# Reading a nanobody interface on a DUF6916 family protein

A valine on one strand of the target, a DUF6916 family protein from Paenibacillus barengoltzii, meets both CDR1 and CDR3 of the starting nanobody. Around it lie other hydrophobic side chains and an acidic turn.

Target: MSKQWGYTTAREWIGDSVLVHPEGEEALSLRLVKVIDKGAAGPYEQFSLLFSGAVDRFLRQGLYRVEHPSVGSALWMLVPVGQDEDGYVYEAAFSISKTAESSKREEKRV

Starting nanobody: QVQLVESGGGVVQPGRSLRLSCAASGSVSSIFTMGWYRQAPGKQRELVASITINIGPTNYADSVKGRFTISRDNSKNTMYLQMNSLKPEDTAVYYCYAIKNVHPKDYSDDDYLYWGQGTQVTVSS

Folding the sequences together gives this model.
């Protein structure tokens, strides 16, 4: 069951991991390494989560089911945006209502 | 910073081909991904194709698979989109984009997503 969260709450998760379930593949743990404030778009706050993955598994851009205790189960667009010595780096971008009238999360569309 | 210059757009009849080019300049050694988005009037911008520099994986929208081919010239930091068997539904402004390699440990608040100004592709009978 999805839980309501936003930019401020996500910053508390830095260092935690989400579990990603690619279809037909083993689950992959992505560790949250940064939360990026993207400002506001009208009534919506916009922000991105950066995740560090694995050195030996690459996820192509796509929509994936993810799980985390604070999020529940959700469908996120993950975009590979880099690589470092700890693995590939992915971005998930969000646009959510500032008034909390909506718990809907918007996937990145890059 | 990274600068992107597109070329190759135009008006063609259905079934014909076009080749788009995107030349990157500036801090090009830091580019992780290049690719193309397109936006038709009244629609959201959509991914067409991308290529991950140095690793090589490509990604295509289902609507263009088998017809479009993304490639790059290793020596010029130039990316190409070969568009064959063009259909009227391919009509859109095509935007080159680049993603600068993101290093979370060295992250700055500089933007890492760069866009060209777009090139019009019109497919009409």
């Amino acid at each position: 069951m999805s839980k309501q969260w936003g930019y401020t709450t996500a910053r508390e998760w830095i260092g935690d991991s989400v579990l990603v379930h690619p279809e037909g593949e083993e689950a992959l743990s992505l560790r949250l390494v940064k939360v990026i404030d993207k400002g506001a778009a009208g009534p919506y706050e916009q922000f991105s989560l950066l995740f560090s993955g694995a050195v030996d598994r690459f996820l192509r851009q796509g929509l994936y089911r993810v799980e985390h205790p604070s999020v529940g189960s959700a469908l996120w667009m993950l975009v590979p945006v880099g690589q470092d010595e700890d693995g590939y780096v992915y971005e998930a971008a969000f646009s959510i209502s500032k008034t909390a009238e909506s718990s809907k999360r918007e996937e990145k569309r890059v | 910073q990274v600068q992107l210059v597109e070329s190759g757009g135009g008006v063609v009849q259905p079934g014909r081909s076009l080749r788009l080019s995107c030349a990157a300049s500036g801090s090009v050694s830091s580019i992780f991904t290049m690719g193309w988005y397109r936006q038709a009037p009244g629609k959201q911008r959509e991914l067409v194709a991308s290529i991950t520099i140095n690793i090589g994986p490509t990604n295509y929208a289902d609507s263009v698979k088998g017809r479009f081919t993304i490639s790059r010239d290793n020596s010029k930091n130039t990316m190409y989109l070969q568009m064959n068997s063009l259909k009227p539904e391919d009509t859109a402004v095509y935007y080159c984009y680049a993603i600068k390699n993101v290093h979370p440990k060295d992250y700055s608040d500089d933007d890492y997503l760069y866009w060209g100004q777009g090139t019009q592709v019109t497919v009409s009978s």

Numbering is sequential along each chain, with no antibody scheme. All structures and outcomes here are computed rather than measured, so real binding may differ.

That valine is target V81. Nanobody CDR3 runs past it to the target's D84, E85 and D86, and also covers V33, I36, L50 and V89. CDR2 lies by the loop bearing target F58 and R60. Each step mutates the parent, the best nanobody so far, and is compared with it.

## The CDR3 tip and the strand around target V81

Step 1, I99->R + P104->H, leaves predicted binding about the same. Nanobody R99 leans on target V81 as isoleucine did. At the CDR3 tip, P104 rested on target V33 and V89; histidine keeps V33, gives up V89, touches D86 and hydrogen-bonds to D84. Nanobody H103 settles against that aspartate too, but K105 loses its salt bridge to target D86 and Y112 eases off target E91. Gains and losses may cancel, and the parent stays.

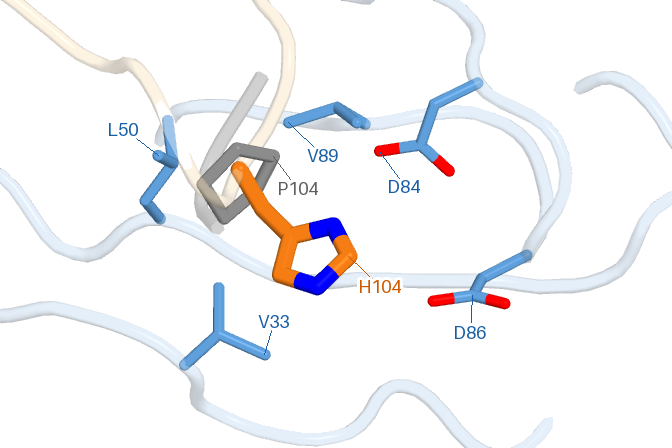
P104->H beside target V33, D84, D86 and V89, with the old side chain gray, the new one orange and target residues blue. Here and below, any dashes link polar atoms that lie close in one sampled model; some don't hold up in repeat predictions, and the text doesn't count them.

In step 2, N101->H + P104->E ranks far worse. Nanobody N101 lay against target G82 and hydrogen-bonded to the Q83 backbone, but the variant cannot be placed reliably. Histidine may fit that spot poorly, and glutamate brings negative charge close to target D84.

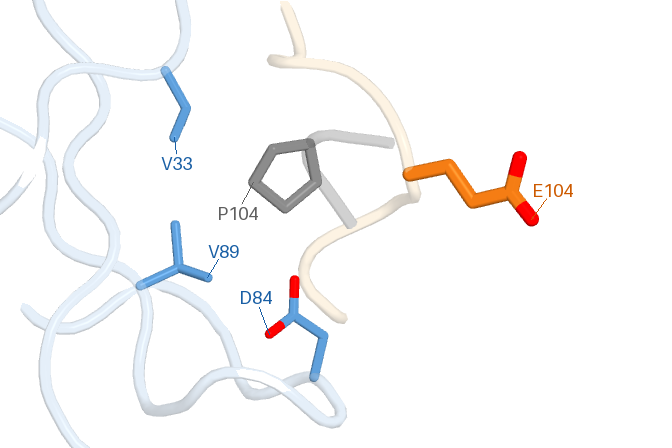
P104->E laid onto the parent's pose, near target V33, D84 and V89.

Step 3, F32->L + Y112->K, is predicted to impair binding severely. In CDR1, F32 spread its ring over target F58, P80, V81 and G82, while Y112 in CDR3 touched and hydrogen-bonded to target E91. Leucine offers less flat surface, and lysine, though complementary in charge, has no ring. No dependable model shows which matters more.

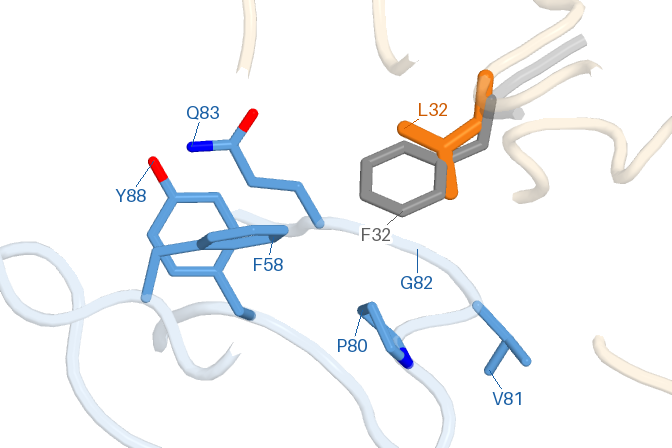
F32->L superimposed on the parent's pose, among target F58, P80, V81 and G82.

I99->V + Y112->W, step 4, also ranks far worse. The binding mode becomes uncertain. Valine has less reach toward target V81, and tryptophan replaces the hydroxyl that bonded to target E91 with a bulkier ring system. Even conservative swaps can be costly together.

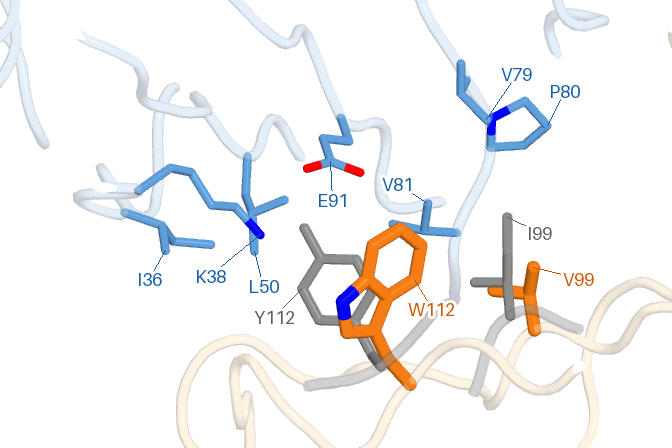
Y112->W + I99->V with target V81 and E91.

With Y97->L + V102->K in step 5, predicted binding is greatly impaired. Nanobody Y97 had no steady target contact. V102, however, paired its backbone with target V81 and nestled against that residue. The variant's placement is unresolved, but a charge on this greasy spot is a plausible cause.

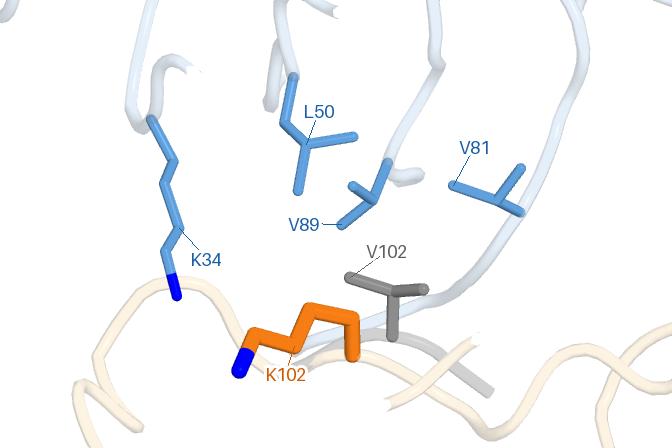
V102->K near target L50, V81 and V89.

Step 6, K100->I + P104->G, ranks worse. Nanobody K100 only grazed target V81, whereas P104 covered target V33 and V89. Glycine removes that cover and frees a backbone that proline restrained, which could explain why no clear pose emerges. The isoleucine may contribute too.

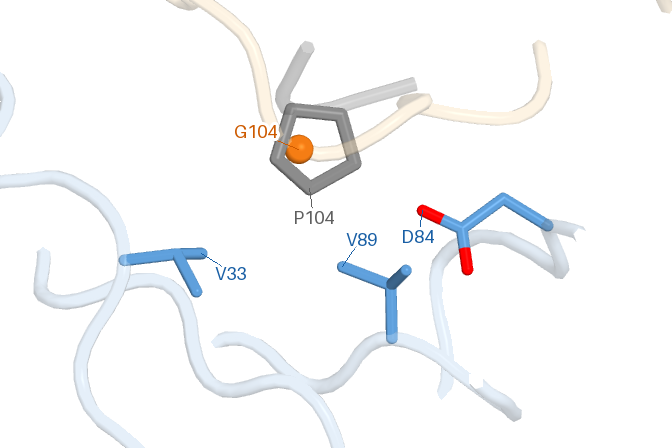
P104->G placed on the parent's pose, beside target V33, D84 and V89.

## The aromatic side chains and the base of CDR3

In step 7, F32->Y + Y107->R is predicted to impair binding heavily. Nanobody Y107 lay across target K34, I36 and L50, so arginine would put positive charge beside a lysine and hydrophobic residues. Tyrosine at 32 adds a hydroxyl to a largely nonpolar contact. Neither new side chain can be located with confidence.

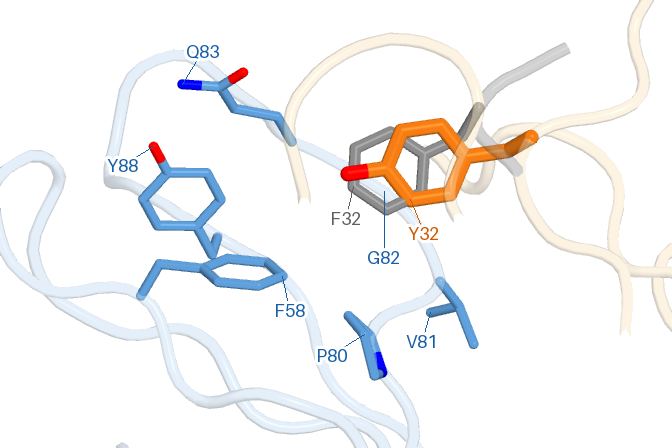
F32->Y among target F58, P80, V81 and G82.

Step 8 combines F32->Y + Y112->I and ranks far worse. Isoleucine cannot make tyrosine's hydrogen bond to target E91, and the extra hydroxyl at 32 may crowd the surface around target P80. Again the arrangement of the complex is uncertain.

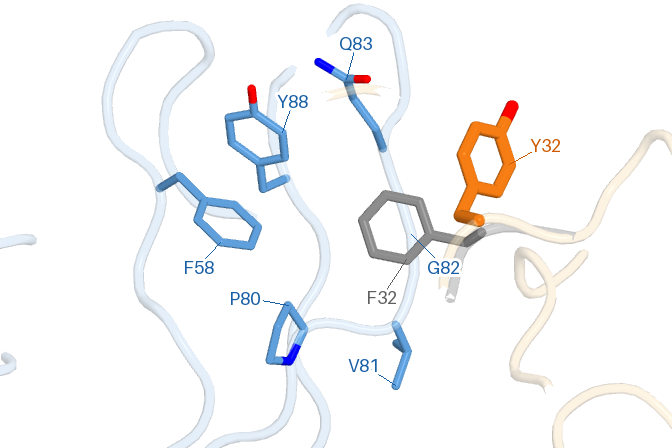
F32->Y overlaid on the parent's pose, by target F58, P80 and Y88.

For step 9, H103->P + Y112->F, the ranking is much worse. Nanobody H103 merely brushed target Q83 and D84, but proline could distort the loop next to V102's backbone pairing. Phenylalanine keeps the ring at 112 while dropping the hydroxyl that reached target E91. No trustworthy pose separates these possibilities.

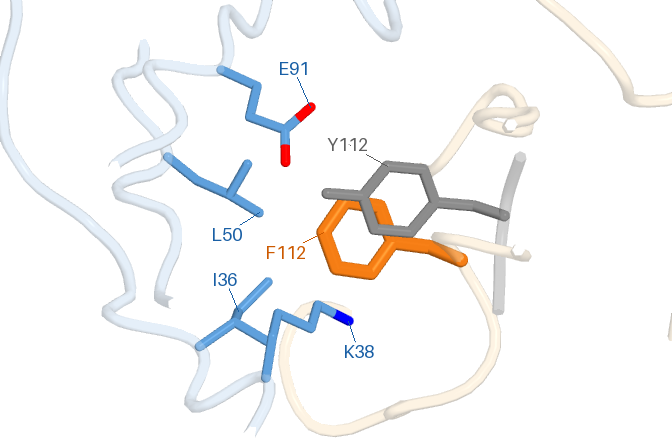
Y112->F with target I36, K38, L50 and E91.

Step 10, F32->Y + Y97->M, is predicted to impair binding sharply. This variant also finds no settled position. Nanobody Y97 had no lasting contact to lose, though it may support the loops. F32->Y has now fared badly with three different partners, which suggests the hydroxyl is unwelcome, although it is never tested alone.

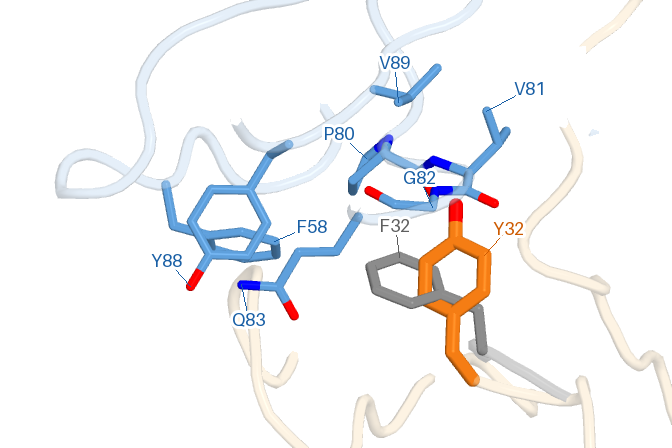
F32->Y set onto the parent's pose, near target F58, P80, V81 and Y88.

Y97->N + N101->K ranks worse in step 11. Lysine replaces the compact amide that bonded to the target's Q83 backbone with a long, flexible chain. That may spoil the fit beside target G82, but the docking is uncertain and an indirect effect from position 97 remains possible.

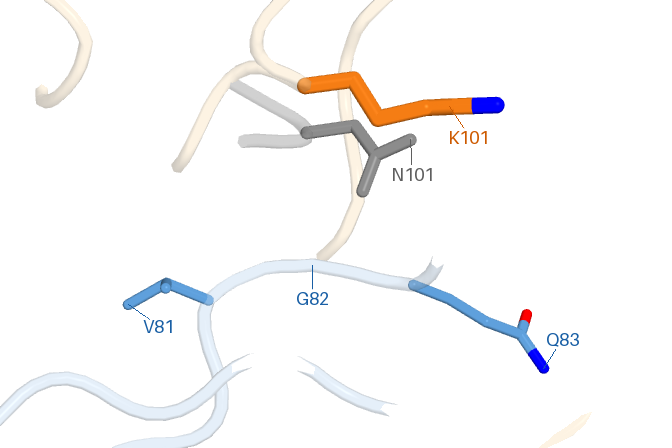
N101->K mapped onto the parent's pose, beside target V81, G82 and Q83.

## The acidic turn and its surroundings

Step 12, T52->V + H103->R, is predicted to improve binding. In CDR2, T52 hardly reached target F58; valine, similar in shape with a methyl replacing the hydroxyl, sits against the ring. In CDR3, arginine turns histidine's glancing contact into packing against target D84 and a salt bridge with E85. Both changes suit their surroundings, so the credit cannot be divided. The pair is carried forward as the new parent.

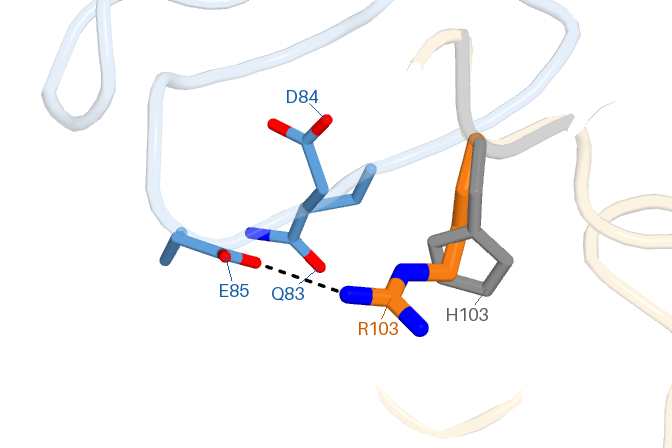
H103->R beside target Q83, D84 and E85.

In step 13, Y107->W + Y112->R ranks far worse. Tryptophan covers target K34, I36 and L50 just as tyrosine did, and arginine exchanges the hydrogen bond and packing at target E91 for a salt bridge. These reasonable-looking contacts do not explain the drop.

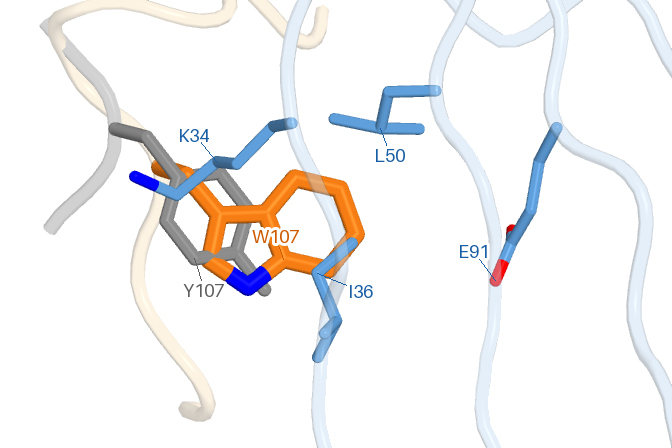
Y107->W against target K34, I36 and L50.

N101->Q + R103->Y, step 14, is predicted to impair binding. Glutamine preserves the hydrogen bond to the target's Q83 backbone and adds contact with G82. Tyrosine holds no steady contact where arginine engaged target D84 and E85. Losing that charge pairing is the more visible explanation, though the longer amide could also cost something.

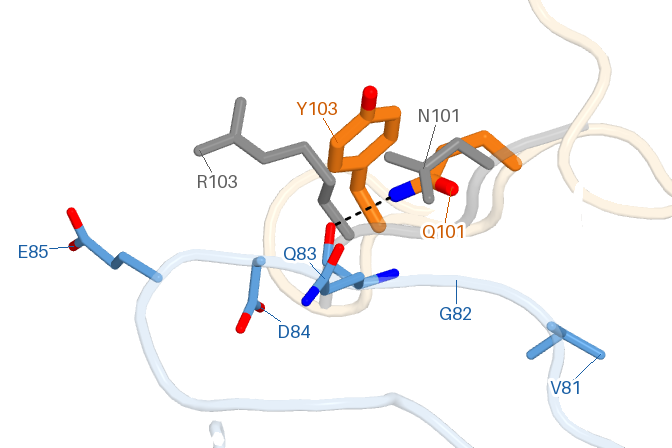
N101->Q + R103->Y along target G82, Q83, D84 and E85.

Step 15, V102->M + Y107->I, ranks worse. Methionine retains the backbone pairing and contact with target V81 and extends to L50. Isoleucine keeps target I36 and L50, but trades packing against K34 for a hydrogen bond from its own backbone. Nanobody Y112 picks up target K38, while R103 slips off target D84. The new contacts may not make up for the broad tyrosine ring.

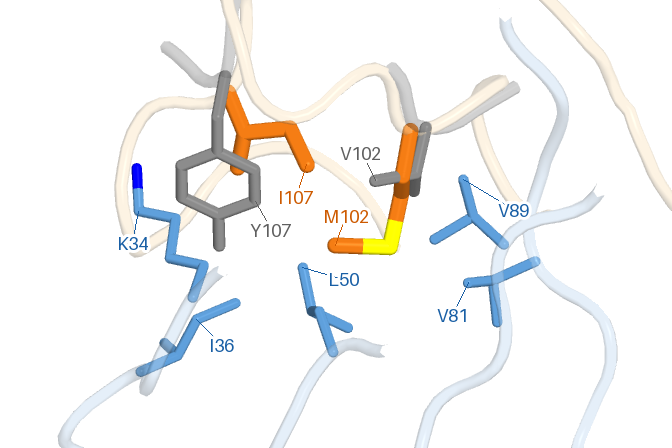
V102->M + Y107->I with target K34, I36, L50 and V81.

With R103->Q + Y112->F in step 16, the ranking is far worse. The variant has no convincing placement. Glutamine lacks the charge that paired with target E85, and phenylalanine lacks the hydroxyl that bonded to target E91, so polar attachments may be lost on both sides of CDR3.

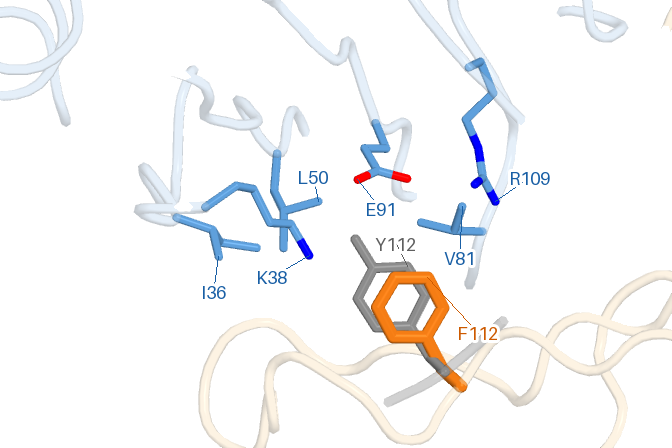
Y112->F near target K38, L50 and E91.

## CDR2 and the target strands

Step 17, P57->F + N101->L, is predicted to impair binding greatly. Nanobody P57 rested against target F58; phenylalanine is much larger and gives up proline's rigidity. Leucine resembles asparagine in size, but its side chain cannot hydrogen-bond to the target's Q83 backbone. With the pose in doubt, either could be responsible.

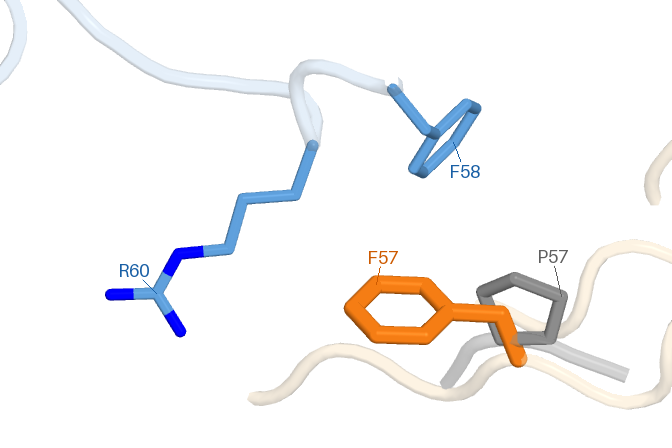
P57->F laid over the parent's pose, beside target F58 and R60.

In step 18, I55->D + I99->R ranks better. Aspartate gives up the CDR2 isoleucine's contact with target Y88, arginine maintains the contact with target V81, and nanobody F32 gains target Q83. Meanwhile, nanobody N59 loses a hydrogen bond to the target's Q61 backbone, R103 comes off target D84, and Y112 loses its hydrogen bond to target E91. The contacts do not account for the gain. I99->R also appeared in the neutral step 1, but with another partner and parent, so neither mutation can claim it. Both are kept.

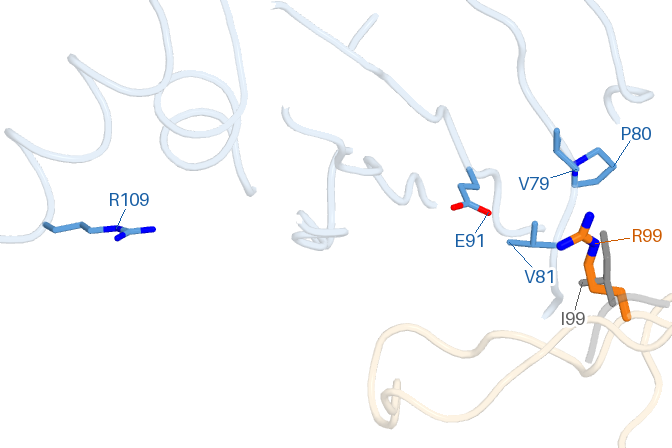
I99->R with target V79, P80, V81 and E91.

## The whole interface

The best design carries T52->V + I55->D + I99->R + H103->R. It ranks far better than the start, with a moderately confident predicted interface.

Final nanobody: QVQLVESGGGVVQPGRSLRLSCAASGSVSSIFTMGWYRQAPGKQRELVASIVINDGPTNYADSVKGRFTISRDNSKNTMYLQMNSLKPEDTAVYYCYARKNVRPKDYSDDDYLYWGQGTQVTVSS

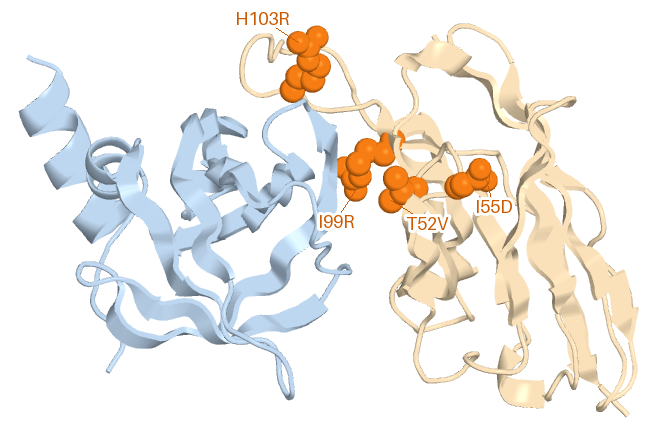
The final complex, with the target pale blue, the nanobody pale orange and side chains that differ from the start shown as orange spheres.

The predictions favor a binder built along the target's V81 strand, though paired mutations make every single-position preference an inference. Nanobody F32 supplies a nonpolar ring over target P80 through Q83 and Y88. V102 pairs backbones with target V81, N101 offers a small amide to the Q83 backbone, and position 99 reaches V81 with either isoleucine or arginine. P104 covers target V33 and V89, with histidine apparently tolerated, while Y107 spans target K34, I36 and L50.

Around that core, the models favor compact hydrophobic residues at nanobody 52 and 57 against target F58, with N59 and framework L47 meeting target R60 and Q61. Positive charge suits the acidic turn: nanobody K105 pairs with target E85, as R103 did on its introduction, although that bridge is not a steady feature of the final model. Position 55 need not be hydrophobic.

The changes to avoid, on these predictions, are tyrosine or leucine at nanobody 32, charge at 102 or 107, glutamate or glycine at 104, and replacing N101. Keep Y112 as well: every variant that replaced it ranks far worse, yet the final design does without its hydrogen bond to target E91, so its value may lie partly in shaping CDR3.